User: A tyrosine on a helix lies in the middle of this site, surrounded by a nanobody's loops. The target is a PadR N-terminal domain-containing transcription regulator from Candidatus Heimdallarchaeota.

Target: MYKDKKYKPVDRLWKKLRLDNLWMWILKLLMEENKYAYELRQEIKERFKFEPATVTSYAVLYRLERQGYVSEASRSKTPNRKYYEITDLGKEAFELAKKVLNGTMTELLETTE

Starting nanobody: QVQLQESGGGLVQAGGSLRLSCAASGNVGSIIFMGWYRQAPGKERELVAGIGIDGLIEYADSVKGRFTISRDNAKNTVYLQMNSLKPEDTAVYYCAVLIFNDDLGDEFNLYWGQGTQVTVSS

Co-folded model of the target and the binder:
Amino acid sequence: MYKDKKYKPVDRLWKKLRLDNLWMWILKLLMEENKYAYELRQEIKERFKFEPATVTSYAVLYRLERQGYVSEASRSKTPNRKYYEITDLGKEAFELAKKVLNGTMTELLETTE
Amino acid sequence: QVQLQESGGGLVQAGGSLRLSCAASGNVGSIIFMGWYRQAPGKERELVAGIGIDGLIEYADSVKGRFTISRDNAKNTVYLQMNSLKPEDTAVYYCAVLIFNDDLGDEFNLYWGQGTQVTVSS
Repeated sequence: MYKDKKYKPVDRLWKKLRLDNLWMWILKLLMEENKYAYELRQEIKERFKFEPATVTSYAVLYRLERQGYVSEASRSKTPNRKYYEITDLGKEAFELAKKVLNGTMTELLETTE
Repeated sequence: QVQLQESGGGLVQAGGSLRLSCAASGNVGSIIFMGWYRQAPGKERELVAGIGIDGLIEYADSVKGRFTISRDNAKNTVYLQMNSLKPEDTAVYYCAVLIFNDDLGDEFNLYWGQGTQVTVSS
């Protein structure tokens, strides 16, 4: 449905919510467990049925870390792998993102009386 | 502002080896990812091998065990050692380098080499 040429704006919306906002999906997974870049991409593919490119994943993770939403975990389950940990700021950002999405749906479903 | 110098391609018999190199120069800033992609005629460009800033190495399934990627951080250079080459490895190979410029605008730039032909004859 979302990839049908007849509904191009819906296809664009689907992509914008996922690929262009990959950070939300990464933070969701890091809320559950510290992970490294490959694990994040594989779990997104398996659970959420979209596949971010390797370059995109590195860019998003780098930006999240620079902005303080994630950091390198103090412990690593696998040697020579950088595990990411969500920060308190990251948790706050994820909660705010959920409110934005819920508010958007509430407004879109509003009826004029 | 960033230049990529690729070398090492050519014609080789099946079972042979080639070593590709790609050196990044200029205002390279922070290098987030370096790697090799390839594109055969009529196919989409695909990741062959890459190294992220986190040190993690990835290979396409079709090249695992035959190709080895490495980097020399002092020279900002990435290498691809290609062993046990097969005719299906024939493609143009492109170096790709993801660079971040440190500013509030959060600017990423993905640079591509000019491409290096690799031809594997049977």

Model: That is target Tyr58, numbering sequentially along each chain. Below, substituted residues are the binder's and their partners are the target's. All structures and outcomes are computed, with none confirmed by experiment.

User: What do D54P, L56H and D106P do?

Model: Asp54 hydrogen-bonds to target Tyr58, Leu56 touches Tyr36 and Arg81, and Asp106 holds Arg63 through its backbone and charge. The variant is predicted to bind worse. Its placement is uncertain, but the prolines remove two acids and may distort the loops.

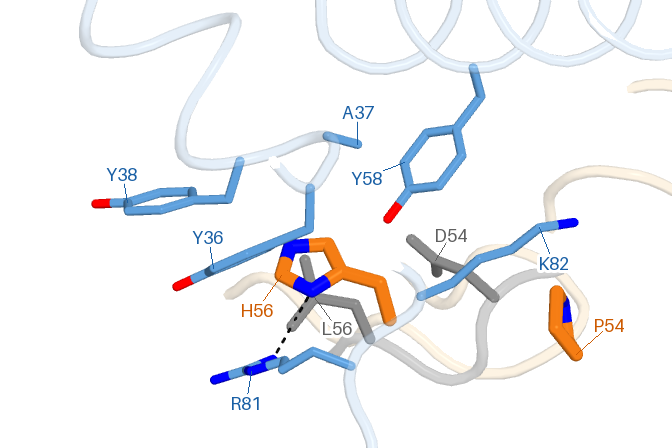
L56H and D54P near target Tyr36, Tyr58 and Arg81, with old side chains gray, new ones orange and target residues blue. The close-ups each come from a single predicted structure, whose polar contacts are dashed; the text follows the consensus of the predictions, so the two can differ.

User: And I32M, L56S and D106E?

Model: Ile32, in CDR1, lies against target Tyr58 and Tyr62, while Leu56 meets Tyr36 and Asp106 pairs with Arg63. This combination is predicted to bind more weakly. Glutamate keeps the charge, so altered reach or packing may be responsible.

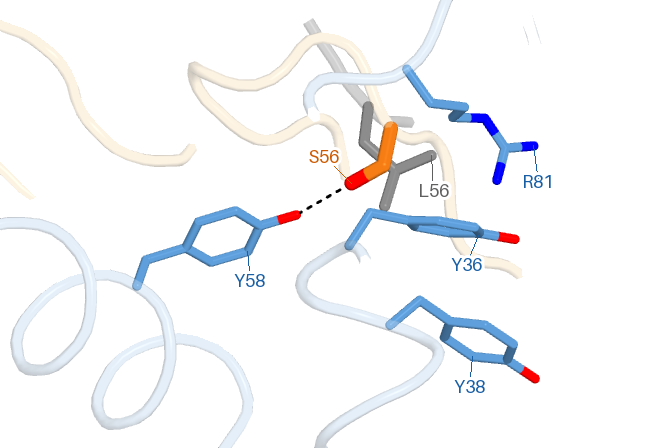
L56S beside target Tyr36, Tyr38 and Arg81.

User: What about F100L with D102W, in CDR3?

Model: Phe100 rests on target Tyr62 and Arg66, and Asp102 forms a salt bridge with that arginine. The pair is predicted to be very harmful, plausibly because Arg66 loses both partners.

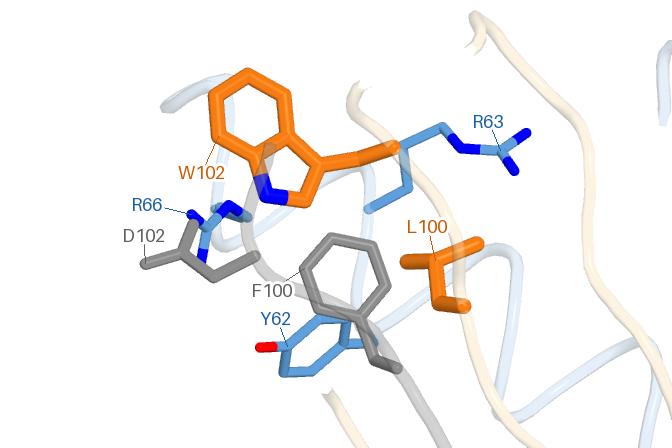
F100L and D102W by target Tyr62 and Arg66.

User: S30V, I32A and L110Y?

Model: Ser30 grazes target Tyr62, Ile32 spans Tyr58 and Tyr62, and Leu110 touches Val55. The result is predicted to bind far worse. Alanine may leave a gap, or tyrosine may crowd Val55.

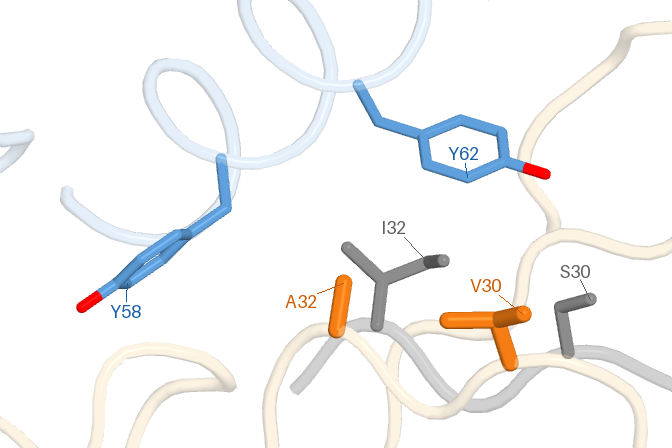
I32A and S30V near target Tyr58 and Tyr62.

User: How about F33L, F100G and D106E?

Model: Phe33 covers target Thr54, Val55 and Tyr58, Phe100 covers Tyr62 and Arg66, and Asp106 engages Arg63. These substitutions are predicted to be harmful, perhaps because removing two rings leaves the helix less covered.

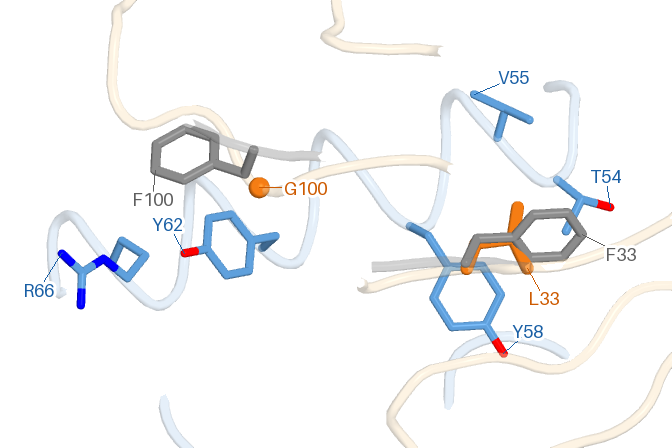
F33L and F100G along target Val55, Tyr58, Tyr62 and Arg66.

User: G52S with L110T?

Model: Gly52, in CDR2, only brushes target Tyr58, and Leu110 sits against Val55. This variant is predicted to bind much more weakly. There may be no room for serine, and threonine offers less hydrophobic surface.

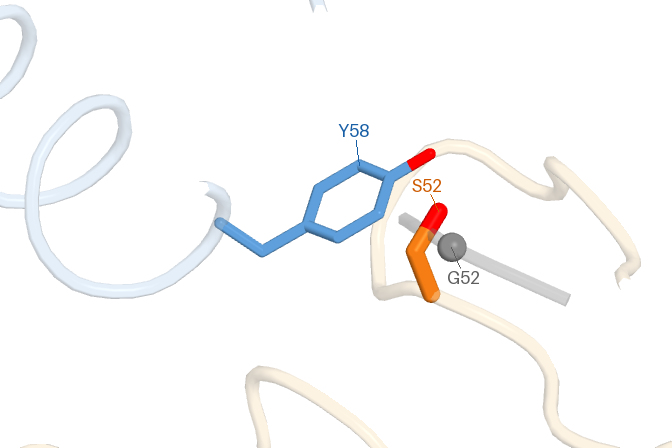
G52S next to target Tyr58.

User: What happens with L98M and F100W?

Model: Leu98 contacts target Val55 and Ala59, while Phe100 contacts Tyr62 and Arg66. The design is predicted to bind far worse. Both replacements are hydrophobic, which suggests that shape matters too.

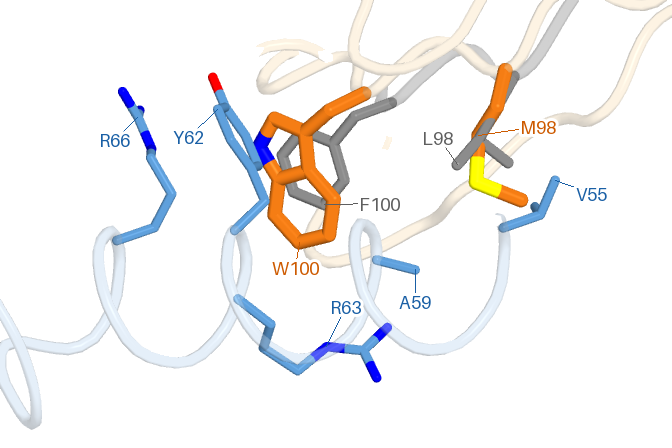
F100W and L98M facing target Val55, Ala59, Tyr62 and Arg66.

User: And E58S, L98Y and F108L?

Model: Glu58 pairs with target Arg41 and hydrogen-bonds to Thr54. Leu98 and Phe108 share target Ala59, with Phe108 also reaching Tyr62 and Arg63. The set is predicted to be very harmful. No reliable arrangement emerges, though a tyrosine may be too bulky beside Ala59.

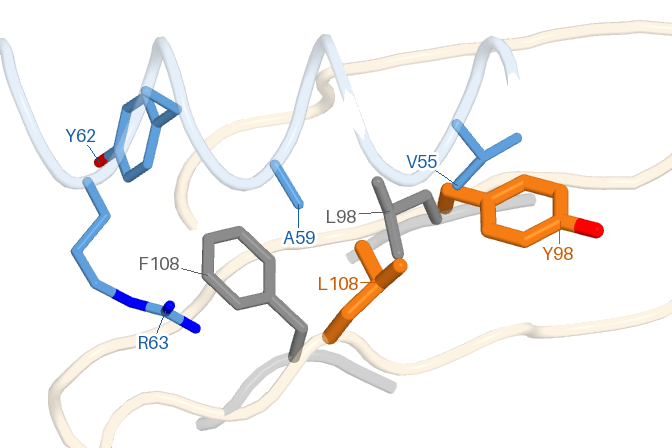
F108L and L98Y around target Val55, Ala59 and Arg63.

User: I53Y with E58H?

Model: In CDR2, Ile53 touches target Tyr62, and Glu58 engages Arg41 and Thr54. The variant is predicted to bind far more tightly and becomes the running best.

Binder Tyr53 lies against target Tyr58 and Tyr62 and hydrogen-bonds to Glu65 and Tyr84. Binder His58 gives up the salt bridge but touches target Thr54 and Tyr58, hydrogen-bonding to the latter. Binder Asp106 also gains a salt bridge to target Arg66. Rings with polar groups probably suit this tyrosine-rich surface, although neither substitution can be credited alone.

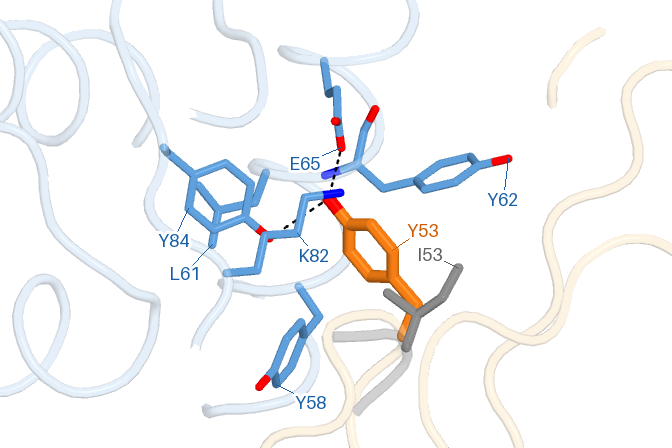
I53Y among target Tyr58, Tyr62, Glu65 and Tyr84.

User: From there, G52L and F108W?

Model: Gly52 skims target Tyr58, and Phe108 rests on Ala59, Tyr62 and Arg63. This is predicted to bind far worse than the running best. Both substitutions add bulk, so crowding is plausible.

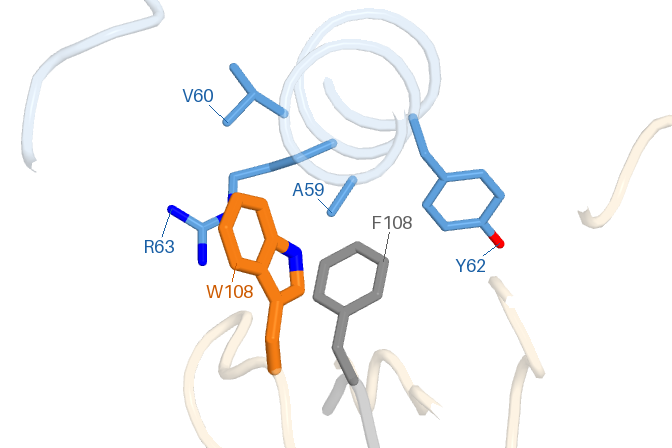
F108W by target Ala59, Tyr62 and Arg63.

User: F33W and Y53S?

Model: Phe33 covers target Thr54, Val55 and Tyr58, while Tyr53 contacts Tyr58, Tyr62, Glu65 and Tyr84. Changing both is predicted to be very harmful. Serine probably cannot span those partners, and tryptophan may not fit.

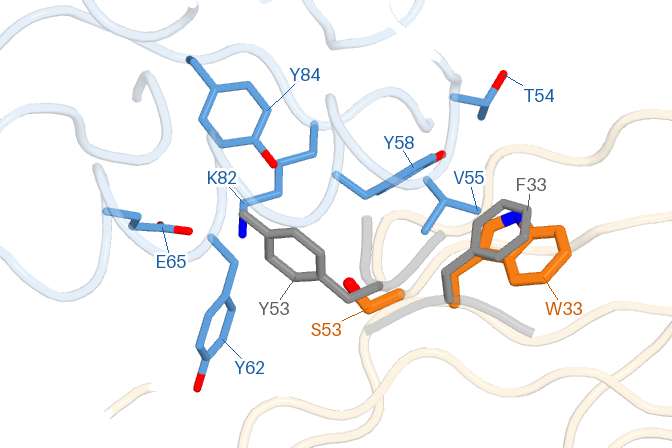
Y53S and F33W near target Val55, Tyr58, Tyr62 and Glu65.

User: What of Y53K with F108L?

Model: Tyr53 hydrogen-bonds to target Glu65 and Tyr84, and Phe108 meets Ala59, Tyr62 and Arg63. The variant is predicted to bind much more weakly. Leu108 keeps the same partners, but Lys53 loses both hydrogen bonds and hardly reaches target Tyr58 and Tyr62. Binder Asp102 also loses its salt bridge to Arg66. Losing the tyrosine seems the likelier cause.

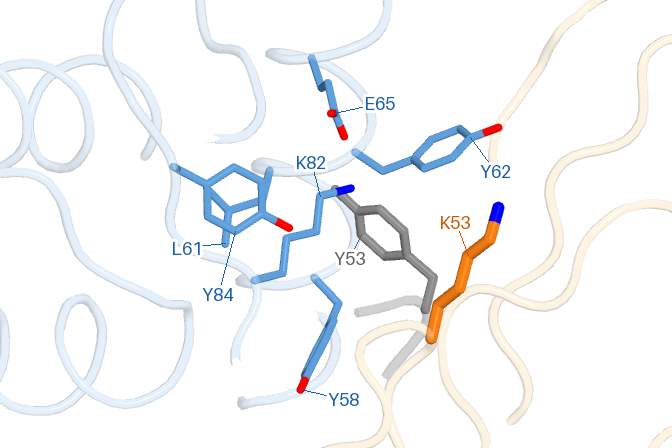
Y53K among target Tyr58, Tyr62, Glu65 and Tyr84.

User: I32T, L56F and L98E?

Model: Ile32 touches target Tyr58 and Tyr62, Leu56 touches Tyr36, Tyr38 and Arg81, and Leu98 touches Val55 and Ala59. Together the substitutions are predicted to be very harmful. Burying a charge against valine and alanine could be costly.

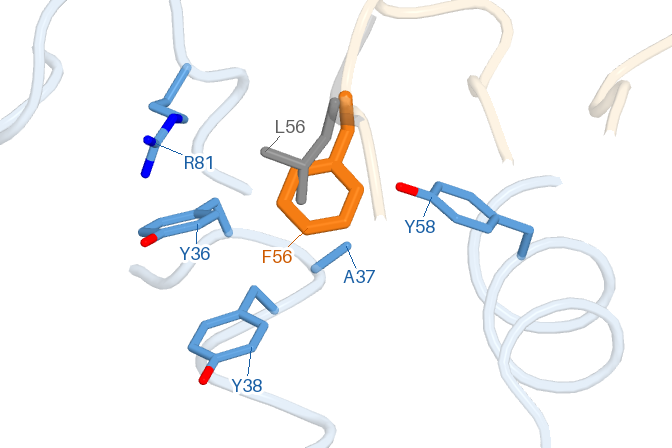
L56F, overlaid on the earlier design's pose, near target Tyr36, Tyr38 and Arg81.

User: G52S with F100Y?

Model: Gly52 just reaches target Tyr58, and Phe100 leans on Tyr62 and Arg66. This design is predicted to bind far worse. Such small additions suggest that at least one position tolerates little extra size or polarity.

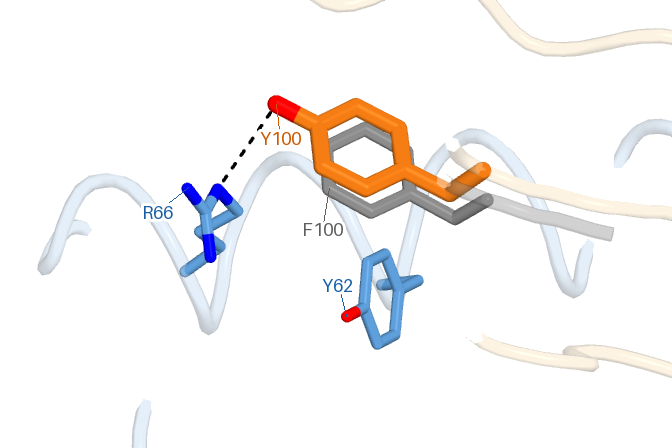
F100Y beside target Tyr62 and Arg66.

User: And I32V with L104R?

Model: Ile32 spans target Tyr58 and Tyr62, while Leu104 has no stable partner. The variant is predicted to bind better, so both substitutions carry forward. Val32 keeps both tyrosine contacts, and Arg104 finds no lasting one. Binder Ser30 gains a hydrogen bond to target Tyr62, and binder Tyr53 settles against target Tyr84. The smaller valine may let the loops sit closer, though arginine could contribute indirectly.

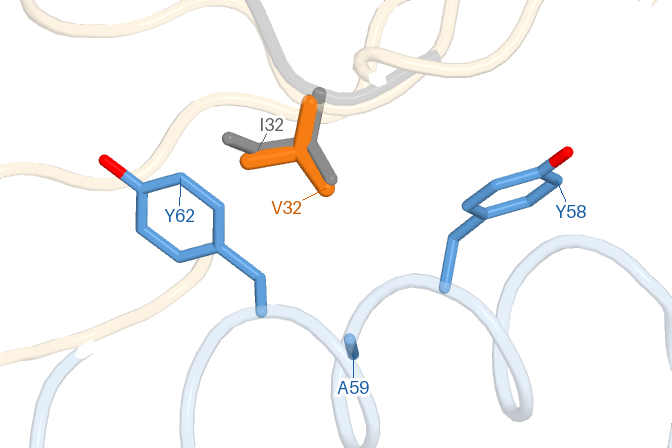
I32V against target Tyr58 and Tyr62.

User: What about L56E, I57R and N109D?

Model: Leu56 lies against target Tyr36, Tyr38 and Arg81, whereas Ile57 and Asn109 make no consistent contact. This variant is predicted to bind more tightly and becomes the running best.

Glu56 retains both tyrosines and forms a salt bridge with Arg81, a plausible source of the gain. Binder Asp54 adds a hydrogen bond to target Tyr84 and binder His58 reaches Ala37, while binder Leu110 leaves Val55 and Asp102 loses its packing against Arg66. The contacts reveal no role for Arg57 or Asp109.

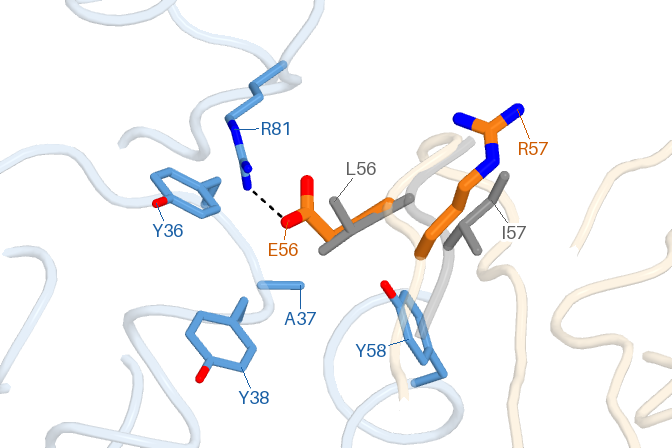
L56E and I57R with target Tyr36, Tyr38 and Arg81.

User: Which design is best overall?

Model: The one carrying I32V, I53Y, L56E, I57R, E58H, L104R and N109D. It is predicted to bind far better than the start, with a confidently modelled interface.

Its sequence: QVQLQESGGGLVQAGGSLRLSCAASGNVGSIVFMGWYRQAPGKERELVAGIGYDGERHYADSVKGRFTISRDNAKNTVYLQMNSLKPEDTAVYYCAVLIFNDDRGDEFDLYWGQGTQVTVSS

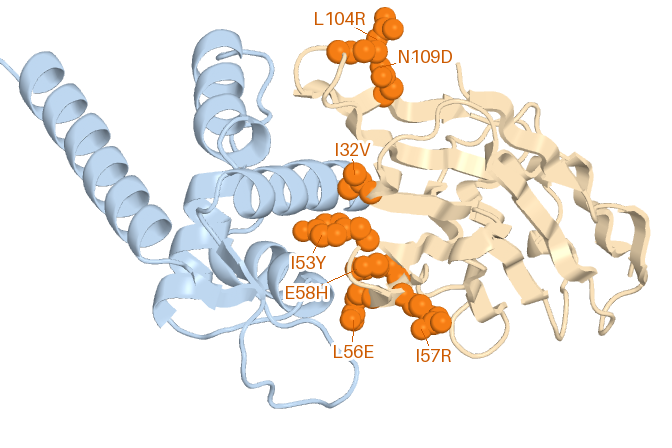
The final complex, with the target pale blue, the binder pale orange and substituted side chains as orange spheres.

User: What does this target want from a binder?

Model: The predictions favor close packing around target Tyr58 and Tyr62, with hydrogen-bonding rings at binder Tyr53 and His58. Binder Val32, Phe33, Leu98, Phe100 and Phe108 supply hydrophobic cover along the helix. Around that core, acids are favored: binder Glu56, Asp102 and Asp106 meet target Arg81, Arg66 and Arg63 respectively, and binder Asp54 hydrogen-bonds to target Tyr58 and Tyr84.

In the binder, the predictions disfavor adding a side chain at Gly52, replacing Tyr53, Leu98 or those three phenylalanines, and putting proline at positions 54 and 106. Every variant combines substitutions, and most of the unfavorable ones cannot be placed reliably, so these warnings about single positions remain inferences.